An aspartate stands on a helix of the target, an RNA methyltransferase, placing a negative charge between an alanine on one side and a leucine and an asparagine on the other. The binder modelled against this surface is a nanobody. Everything said here about structures and binding comes from computational prediction, not from measurement.

Target sequence: MAYDEGLAERLDSLLIQLPDISTKKMFGGLGYLLAGNMCVGIWKDALIIRVGPEMAEQLLTRPHVRPFDITGRPMKGWAMVMAEGLTEDEQLEAYVDLSVNFVSDLPAK

Starting nanobody: QVQLVESGGGLVQAEGSLRLSCLVSGDISKYIYWGWYRQAPGKQREFVARINILDITEYADSVRGRFTISKDNSKKTLYLQMGSLQPEDTAVYYCRLGRYNAYWGQGTQVTVSS

Here is the predicted structure of the unmutated complex.
């Protein structure tokens, strides 16, 4: 049991309209890729977001946002949003949107 | 039904400032996404700034540090404070509400003279 399936259902609903979305299991969780680039993910009940170094640094000052460091070191440009910060659908959508905006500007893989 | 009306555009000299407003005629509390876009003559409409329901802001690289987006939910108004304006900022500026089923305003002209 590596990730919250309820959160996965919520993410599926938000991302279904995006072209070139795919999924991949990783780190015992679930990753969502946009045109081959990691975008968001789930680890246990936390949301993993890829937002770039400047946005990640800003977000880490917010309640319920922590470094994404489950591989031993914080990954620059990434953040983890704890479940307490995702209670409302609007909160989840707002964090996911930041990642989609960042990743959409990356070259496709 | 939601309607958006921009105002505050005009002619300004380089290095000047303008504040754009976008009045929204509907309930804005349920929308995740508010933004400003611009379109210069002969170019595609491009992203300028956005603010989400968590008050997290994003800016195009070309305006970062010079422009500030904000919103006032009680006044149903989205703002764009533009500083250090340059001739390349000349465009029609559009406000946008929503991400996928977005509403657009009709635009307000900003002209920056050298």
């Amino acid at each position: 049991m590596a990730y919250d399936e309820g959160l996965a259902e919520r993410l599926d609903s938000l991302l279904i309209q995006l072209p070139d979305i795919s999924t991949k299991k990783m780190f015992g969780g679930l990753g969502y890729l946009l045109a081959g680039n990691m975008c968001v993910g789930i680890w246990k009940d936390a949301l993993i977001i890829r937002v770039g170094p400047e946005m990640a640094e800003q977000l880490l000052t917010r309640p319920h946002v922590r470094p994404f460091d489950i591989t031993g070191r914080p990954m620059k440009g990434w953040a983890m949003v704890m479940a307490e910060g995702l209670t409302e659908d609007e909160q989840l959508e707002a964090y996911v949107d930041l990642s989609v905006n960042f990743v959409s500007d990356l070259p496709a893989k | 039904q939601v309607q958006l009306v921009e105002s505050g555009g005009g002619l300004v000299q380089a290095e000047g400032s303008l504040r754009l407003s976008c009045l929204v005629s509907g309930d804005i509390s349920k929308y995740i996404y508010w933004g400003w876009y611009r379109q210069a003559p002969g170019k595609q409409r491009e992203f300028v700034a956005r603010i989400n329901i968590l008050d997290i802001t994003e800016y195009a690289d070309s305006v970062r540090g010079r422009f500030t987006i904000s919103k006032d939910n009680s006044k149903k108004t989205l703002y764009l404070q533009m500083g250090s304006l340059q001739p390349e900022d000349t465009a029609v500026y559009y406000c946008r509400l929503g991400r996928y089923n977005a509403y657009w305003g009709q635009g307000t002209q900003v002209t920056v003279s050298s």

Residues are numbered sequentially along each chain, not by an antibody scheme. The aspartate is the target's Asp97, and its helix also presents Glu90, Gln91, Glu93, Ala94, Tyr95, Leu98, Val100 and Asn101. Met55, Leu59 and Arg62 of the target lie to one side, with Gln17 and Leu18 in a separate loop. Every swap is made in the binder, and each mutant is compared with the template, the best design up to that point.

The Ile32Leu/Ile56Tyr mutant is dropped, as it is predicted to bind far worse than the starting design. In the binder, Ile32 of CDR1 rests against the target's Glu90, Glu93 and Ala94, while Ile56 of CDR2 covers the target's Met55, Leu59, Arg62 and Leu98. Leucine moves the side-chain branch outward, and tyrosine adds a large ring with a polar tip. Either could spoil the fit, but the mutant cannot be placed reliably on the target, and the two effects remain unseparated.

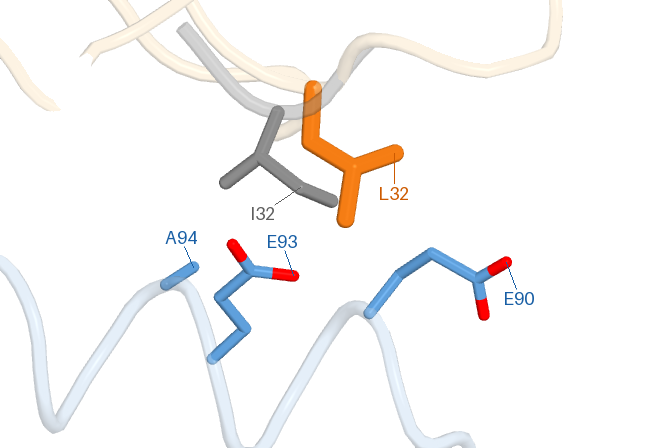
Ile32Leu overlaid on the template's pose near the target's Glu90, Glu93 and Ala94, with the old side chain gray, the new one orange and target residues blue. Throughout, dashed lines are the polar contacts of just the one model drawn; the text goes by what most predictions agree on, which may be fewer bonds.

For the Arg99His mutant, the predicted strength of binding shrinks. The binder's Arg99, in CDR3, forms a salt bridge with the target's Asp97 and a hydrogen bond with its Asn101. Histidine hydrogen-bonds to both, but it is shorter and mostly uncharged, and the salt bridge disappears. Among other shifts, the binder's Glu58 loses its own hydrogen bond to Asn101. Hydrogen bonding alone appears to be an incomplete substitute for the charged pair.

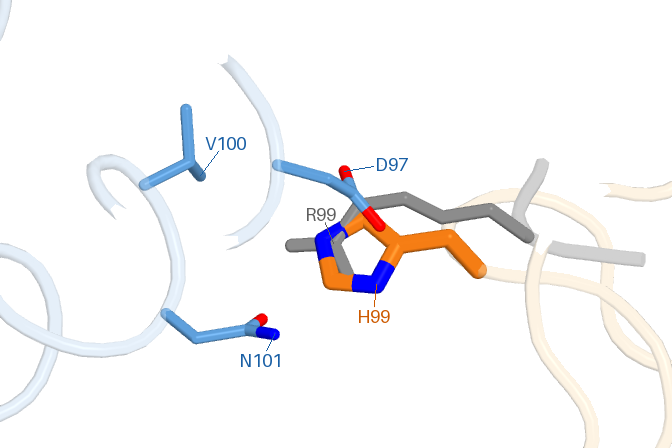
Arg99His with the target's Asp97, Val100 and Asn101.

In the Leu54Tyr/Arg99Ile mutant, the modelled association with the target is far weaker than in the template. The binder's Leu54, in CDR2, lies against the target's Gln91, Ala94 and Tyr95, and its backbone hydrogen-bonds to the target's Arg62. Tyrosine brings bulk and a hydroxyl to that patch, while isoleucine at 99 offers Asp97 neither a charge nor a side-chain hydrogen bond. No dependable arrangement of the complex emerges, so both explanations remain conjecture.

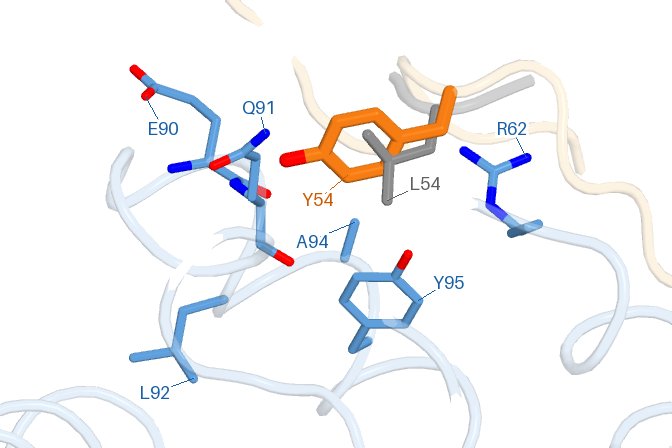
Leu54Tyr overlaid on the template's pose, with the target's Arg62, Gln91, Ala94 and Tyr95.

Carrying Lys30Gly and Ile56Val, the binder is expected to attach less firmly. Position 30, in CDR1, makes no consistent contact with the target as either lysine or glycine. Valine at 56 still reaches the target's Met55, Leu59, Arg62 and Leu98, so the contacts do not explain the decline. Looser packing by the smaller valine and added loop flexibility from glycine are both possible.

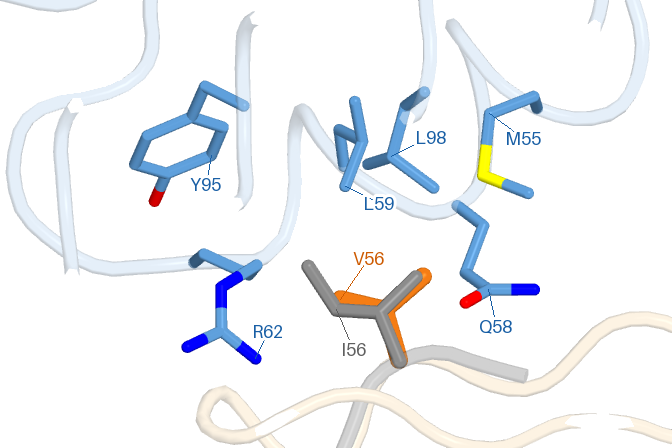
Ile56Val with the target's Met55, Leu59, Arg62 and Leu98.

With Arg99Gln, interaction with the target is predicted to be disfavoured. Glutamine hydrogen-bonds to the target's Asp97 but gives up both the salt bridge and the bond to Asn101. The binder's Arg50 and Glu58 also lose hold of Asn101. As with histidine, a shorter, neutral side chain seems to unsettle the polar network beyond its own position.

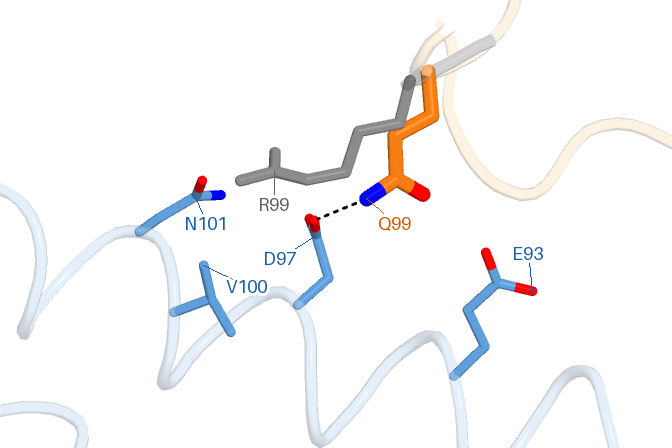
Arg99Gln with the target's Asp97, Val100 and Asn101.

The Leu54Tyr/Arg99Lys mutant is set aside, with far poorer predicted binding and no trustworthy placement on the target. Lysine retains the positive charge that faces the target's Asp97, but lacks the broad guanidinium group with which arginine can also engage Asn101. The tyrosine may equally disturb the patch around the target's Ala94 and Tyr95. Because the swaps come together, this does not show whether lysine alone would serve.

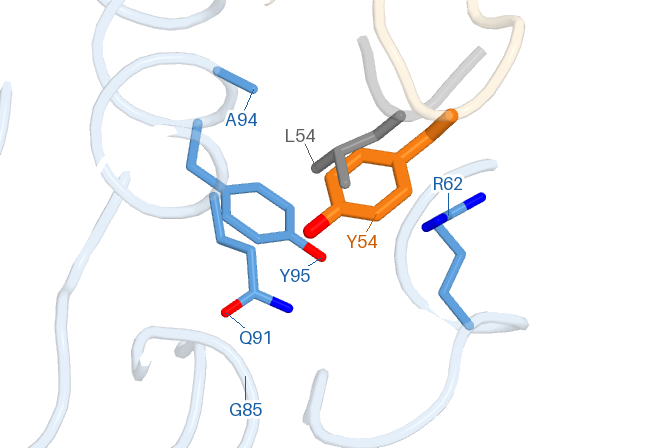
Leu54Tyr with the target's Arg62, Gln91, Ala94 and Tyr95.

For the Ile32Val mutant, the computed strength of binding grows, and it becomes the template. Valine meets the target's Glu90, Glu93 and Ala94 just as isoleucine does, so the contacts give no direct reason for the gain. It keeps the branch close to the backbone while shedding one carbon, which may let CDR1 sit more comfortably against the helix.

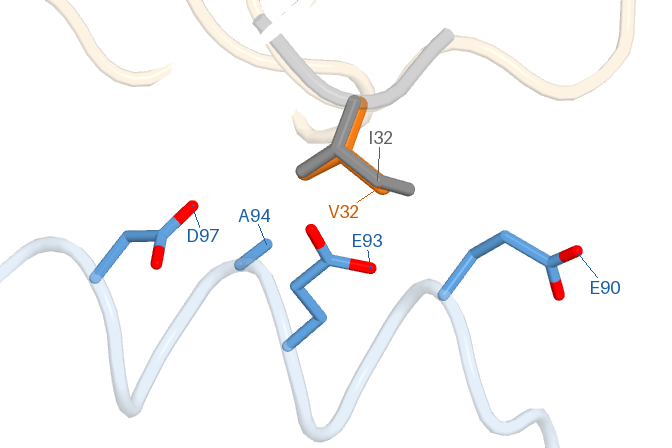
Ile32Val with the target's Glu90, Glu93, Ala94 and Asp97.

In the Ile56Tyr/Arg99His mutant, predicted binding is far weaker than in the new template, and the binder's position on the target is uncertain. The pair replaces the isoleucine lying over the target's Met55 and Leu98 and removes the salt bridge to Asp97. Histidine alone causes a smaller decline in the starting design, which suggests that tyrosine adds to the damage, perhaps by crowding, although the templates differ.

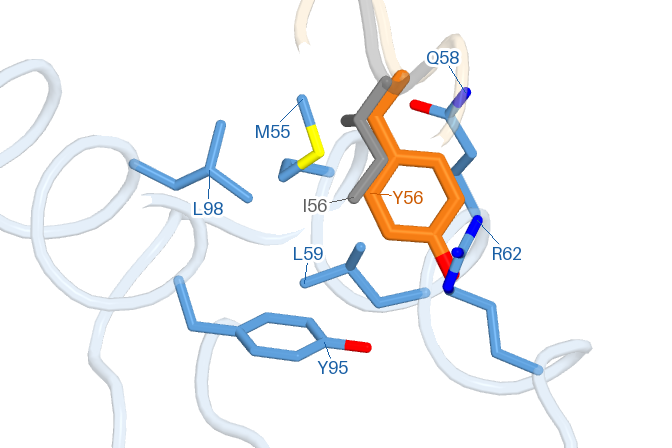
Ile56Tyr overlaid on the template's pose, with the target's Met55, Leu59, Arg62 and Leu98.

Carrying Asn52His and Tyr100Ile, the binder is predicted to attach far less firmly. In the template, Asn52 of CDR2 touches the target's Ala94, and Tyr100 of CDR3 leans on the target's Gln17 and Leu18. A histidine ring may be too large beside the helix, and isoleucine may fall short of the loop that tyrosine reaches. The modelled complex is too uncertain to distinguish these possibilities.

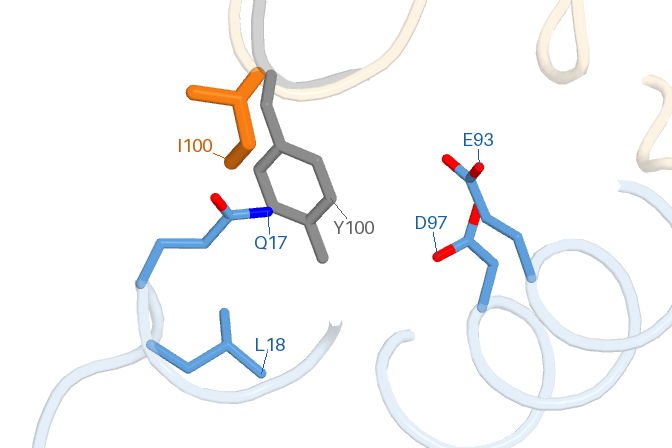
Tyr100Ile overlaid on the template's pose, with the target's Gln17, Leu18, Glu93 and Asp97.

With Arg99Gln, now in the Val32 template, the modelled interaction is again disfavoured. Arginine here lies along the target's Val100 in addition to bonding with Asp97 and Asn101, whereas glutamine only grazes Asp97. The binder's Glu58 once more loses its hydrogen bond to Asn101, and a new contact between its Leu54 and the target's Gln91 does not compensate. Agreement across both templates strengthens the case for a long, charged side chain.

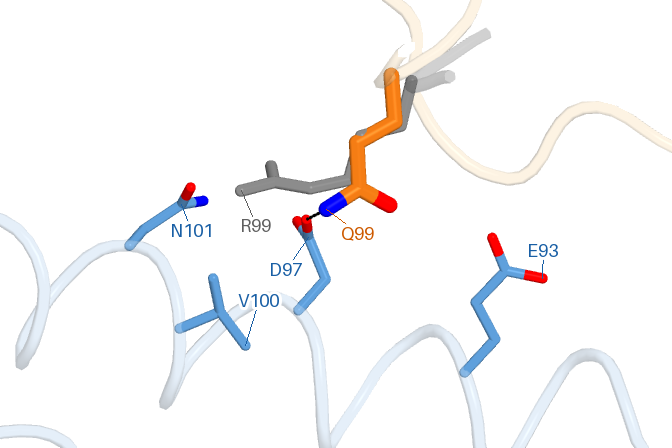
Arg99Gln with the target's Glu93, Asp97, Val100 and Asn101.

The Leu54Phe/Arg99Tyr mutant is dropped, since it is expected to bind worse. Phenylalanine keeps leucine's contacts with the target's Ala94 and Tyr95 and adds packing against Gln91 and Arg62, although the backbone hydrogen bond to Arg62 is lost. Tyrosine at 99 touches only the target's Val100, leaving Asp97 without its salt bridge. Given the other swaps at 99, that loss is the likelier cause, but this mutant alone cannot establish it.

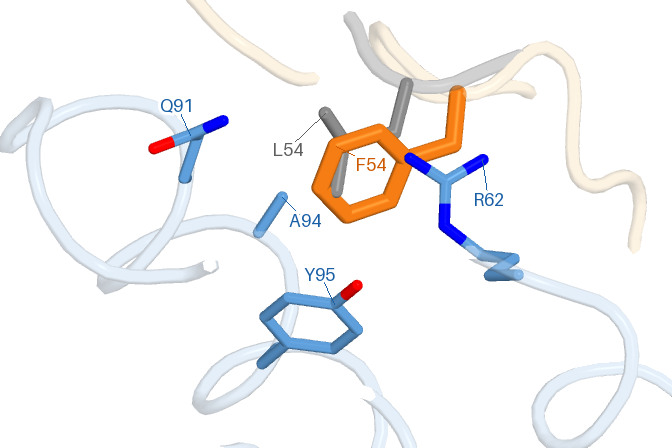
Leu54Phe with the target's Arg62, Gln91, Ala94 and Tyr95.

For the Glu58Ile mutant, predicted binding weakens. The binder's Glu58, at the edge of CDR2, lies against the target's Met55 and Leu98 and hydrogen-bonds to Asn101. Isoleucine retains only Leu98, and the binder's Arg99 also loses its bond to Asn101. The binder's Arg50 gains a salt bridge with Asp97 and its Tyr33 gains packing there, without offsetting the losses. Despite its hydrophobic neighbours, this position seems to benefit from a polar tip that can reach Asn101.

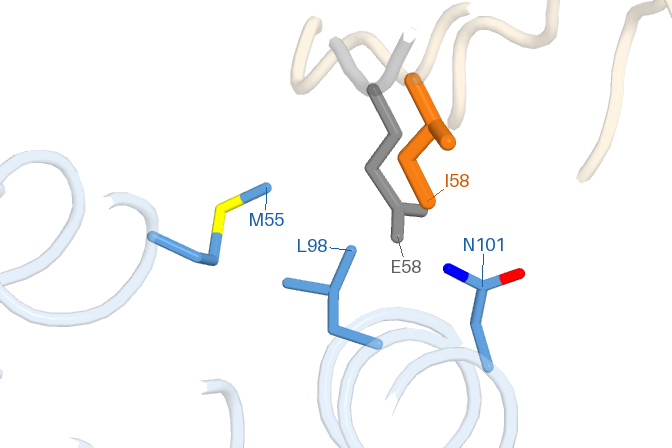
Glu58Ile with the target's Met55, Leu98 and Asn101.

In the Ile56Val mutant, the computed association is weaker than in the template. Valine stays in contact with the target's Met55, Leu59 and Leu98 but no longer reaches Arg62. Made alone, the swap suggests that isoleucine's extra carbon helps fill this largely hydrophobic patch, and that valine may have contributed to the decline when paired with Lys30Gly. The trimming that helps at position 32 thus hurts at 56.

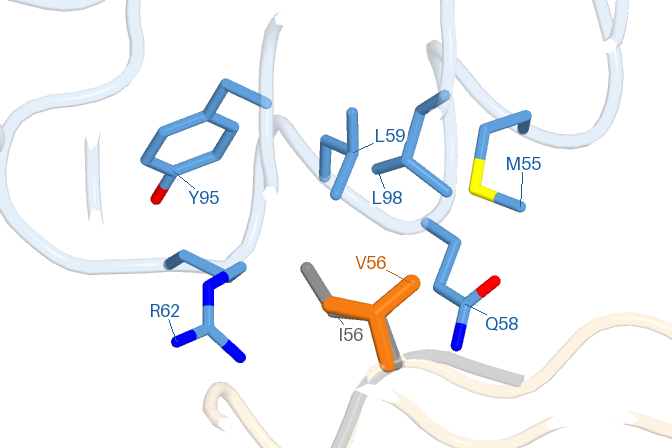
Ile56Val with the target's Met55, Gln58, Leu59, Arg62 and Leu98.

Carrying Leu54Phe alone, the binder is predicted to attach more firmly, and this mutant becomes the template. The ring spreads across the target's Arg62, Gln91, Ala94 and Tyr95, and the binder's Ile53 gains contact with Ala94. Broader packing apparently outweighs the loss of the backbone hydrogen bond to Arg62, of Asn52's contact with Ala94, and of Ile56's contacts with Leu59 and Arg62. The result assigns the decline of Leu54Phe/Arg99Tyr to the tyrosine. It also makes ring size alone an unlikely explanation for the Leu54Tyr mutants.

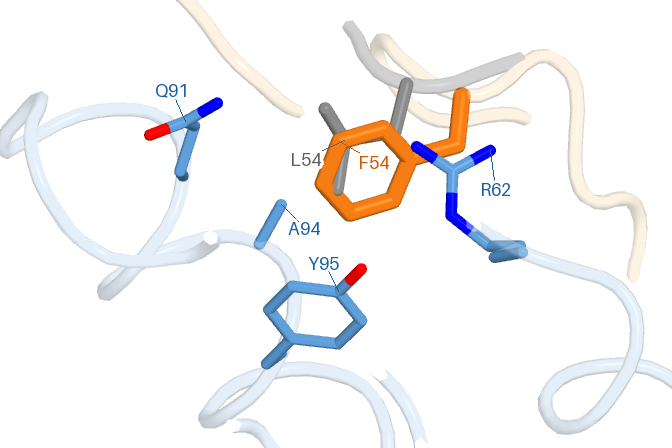
Leu54Phe with the target's Arg62, Gln91, Ala94 and Tyr95.

With Arg99Phe, interaction with the target is predicted to be strongly disfavoured. The ring lies against the target's Asp97 and Val100 but can form neither the salt bridge nor the hydrogen bond to Asn101. The binder's Tyr100 also slips away from the target's Gln17. Covering a carboxylate with a nonpolar group, without supplying a polar partner, is probably costly.

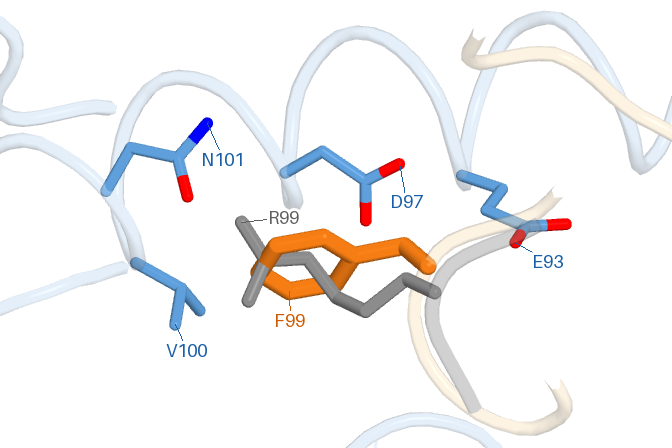
Arg99Phe with the target's Glu93, Asp97, Val100 and Asn101.

The Lys30Gly/Tyr33Asn mutant is kept, as it is predicted to bind better. In the template's CDR1, Lys30 only brushes the target's Glu90, and Tyr33 makes marginal contact with Asp97 and Asn101. In the mutant, the backbone of Gly30 hydrogen-bonds to Glu90, and Asn33 hydrogen-bonds to Asp97. Glycine may let the loop turn toward the helix, while the compact amide suits the aspartate. Neither swap is tested alone, so the gain belongs to the pair.

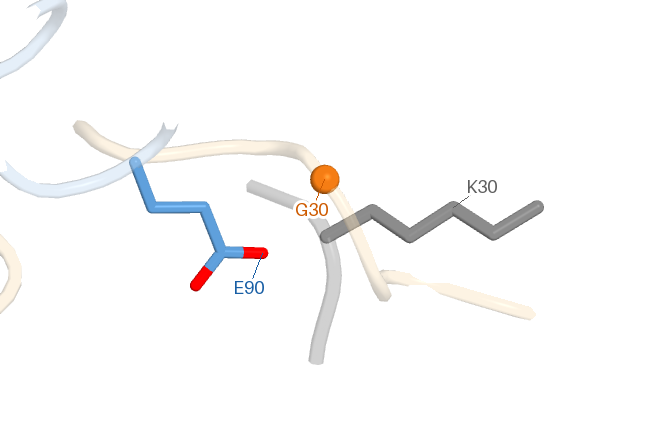
Lys30Gly with the target's Glu90.

This mutant is the best design overall and carries Lys30Gly, Ile32Val, Tyr33Asn and Leu54Phe. It is predicted to bind far better than the starting nanobody, and its interface is modelled with confidence.

Final nanobody: QVQLVESGGGLVQAEGSLRLSCLVSGDISGYVNWGWYRQAPGKQREFVARINIFDITEYADSVRGRFTISKDNSKKTLYLQMGSLQPEDTAVYYCRLGRYNAYWGQGTQVTVSS

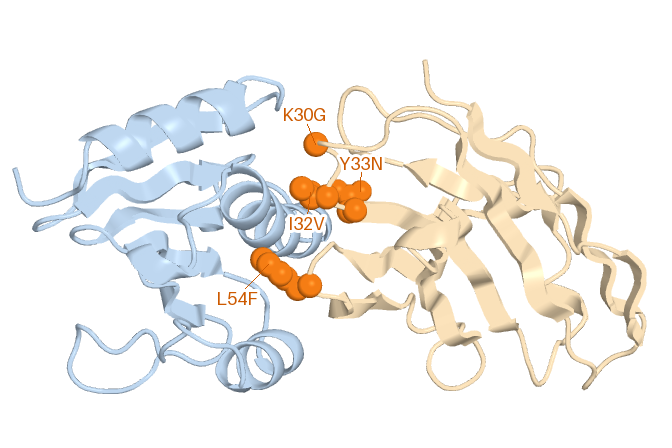
The whole final complex, with the target pale blue, the binder pale orange and the side chains that differ from the start as orange spheres.

The predictions favour a binder that meets the target's Asp97 and Asn101 with charged and polar groups and covers the adjoining surface with well-sized hydrophobic ones. For the polar part, that means arginine at binder position 99 and glutamate at 58, with Arg50 alongside Asn101. Asparagine at 33 and glycine at 30, favoured as a pair, add hydrogen bonds to the target's Asp97 and Glu90. For the hydrophobic part, the predictions favour phenylalanine at 54 across the target's Arg62, Gln91, Ala94 and Tyr95, isoleucine at 56 over its Met55 and Leu98, and the smaller valine at 32 beside its Ala94. The binder's Ile53 against the helix and Tyr100 against the target's Gln17 and Leu18 complete the interface, although neither is varied alone.

The clearest changes to avoid, according to the models, are a neutral or aromatic residue at 99, isoleucine at 58 and shortening 56 to valine. Tyrosine at 54 or 56, leucine at 32, histidine at 52, lysine at 99 and isoleucine at 100 appear only in double mutants with much weaker predicted binding, so they warrant caution without being individually ruled out.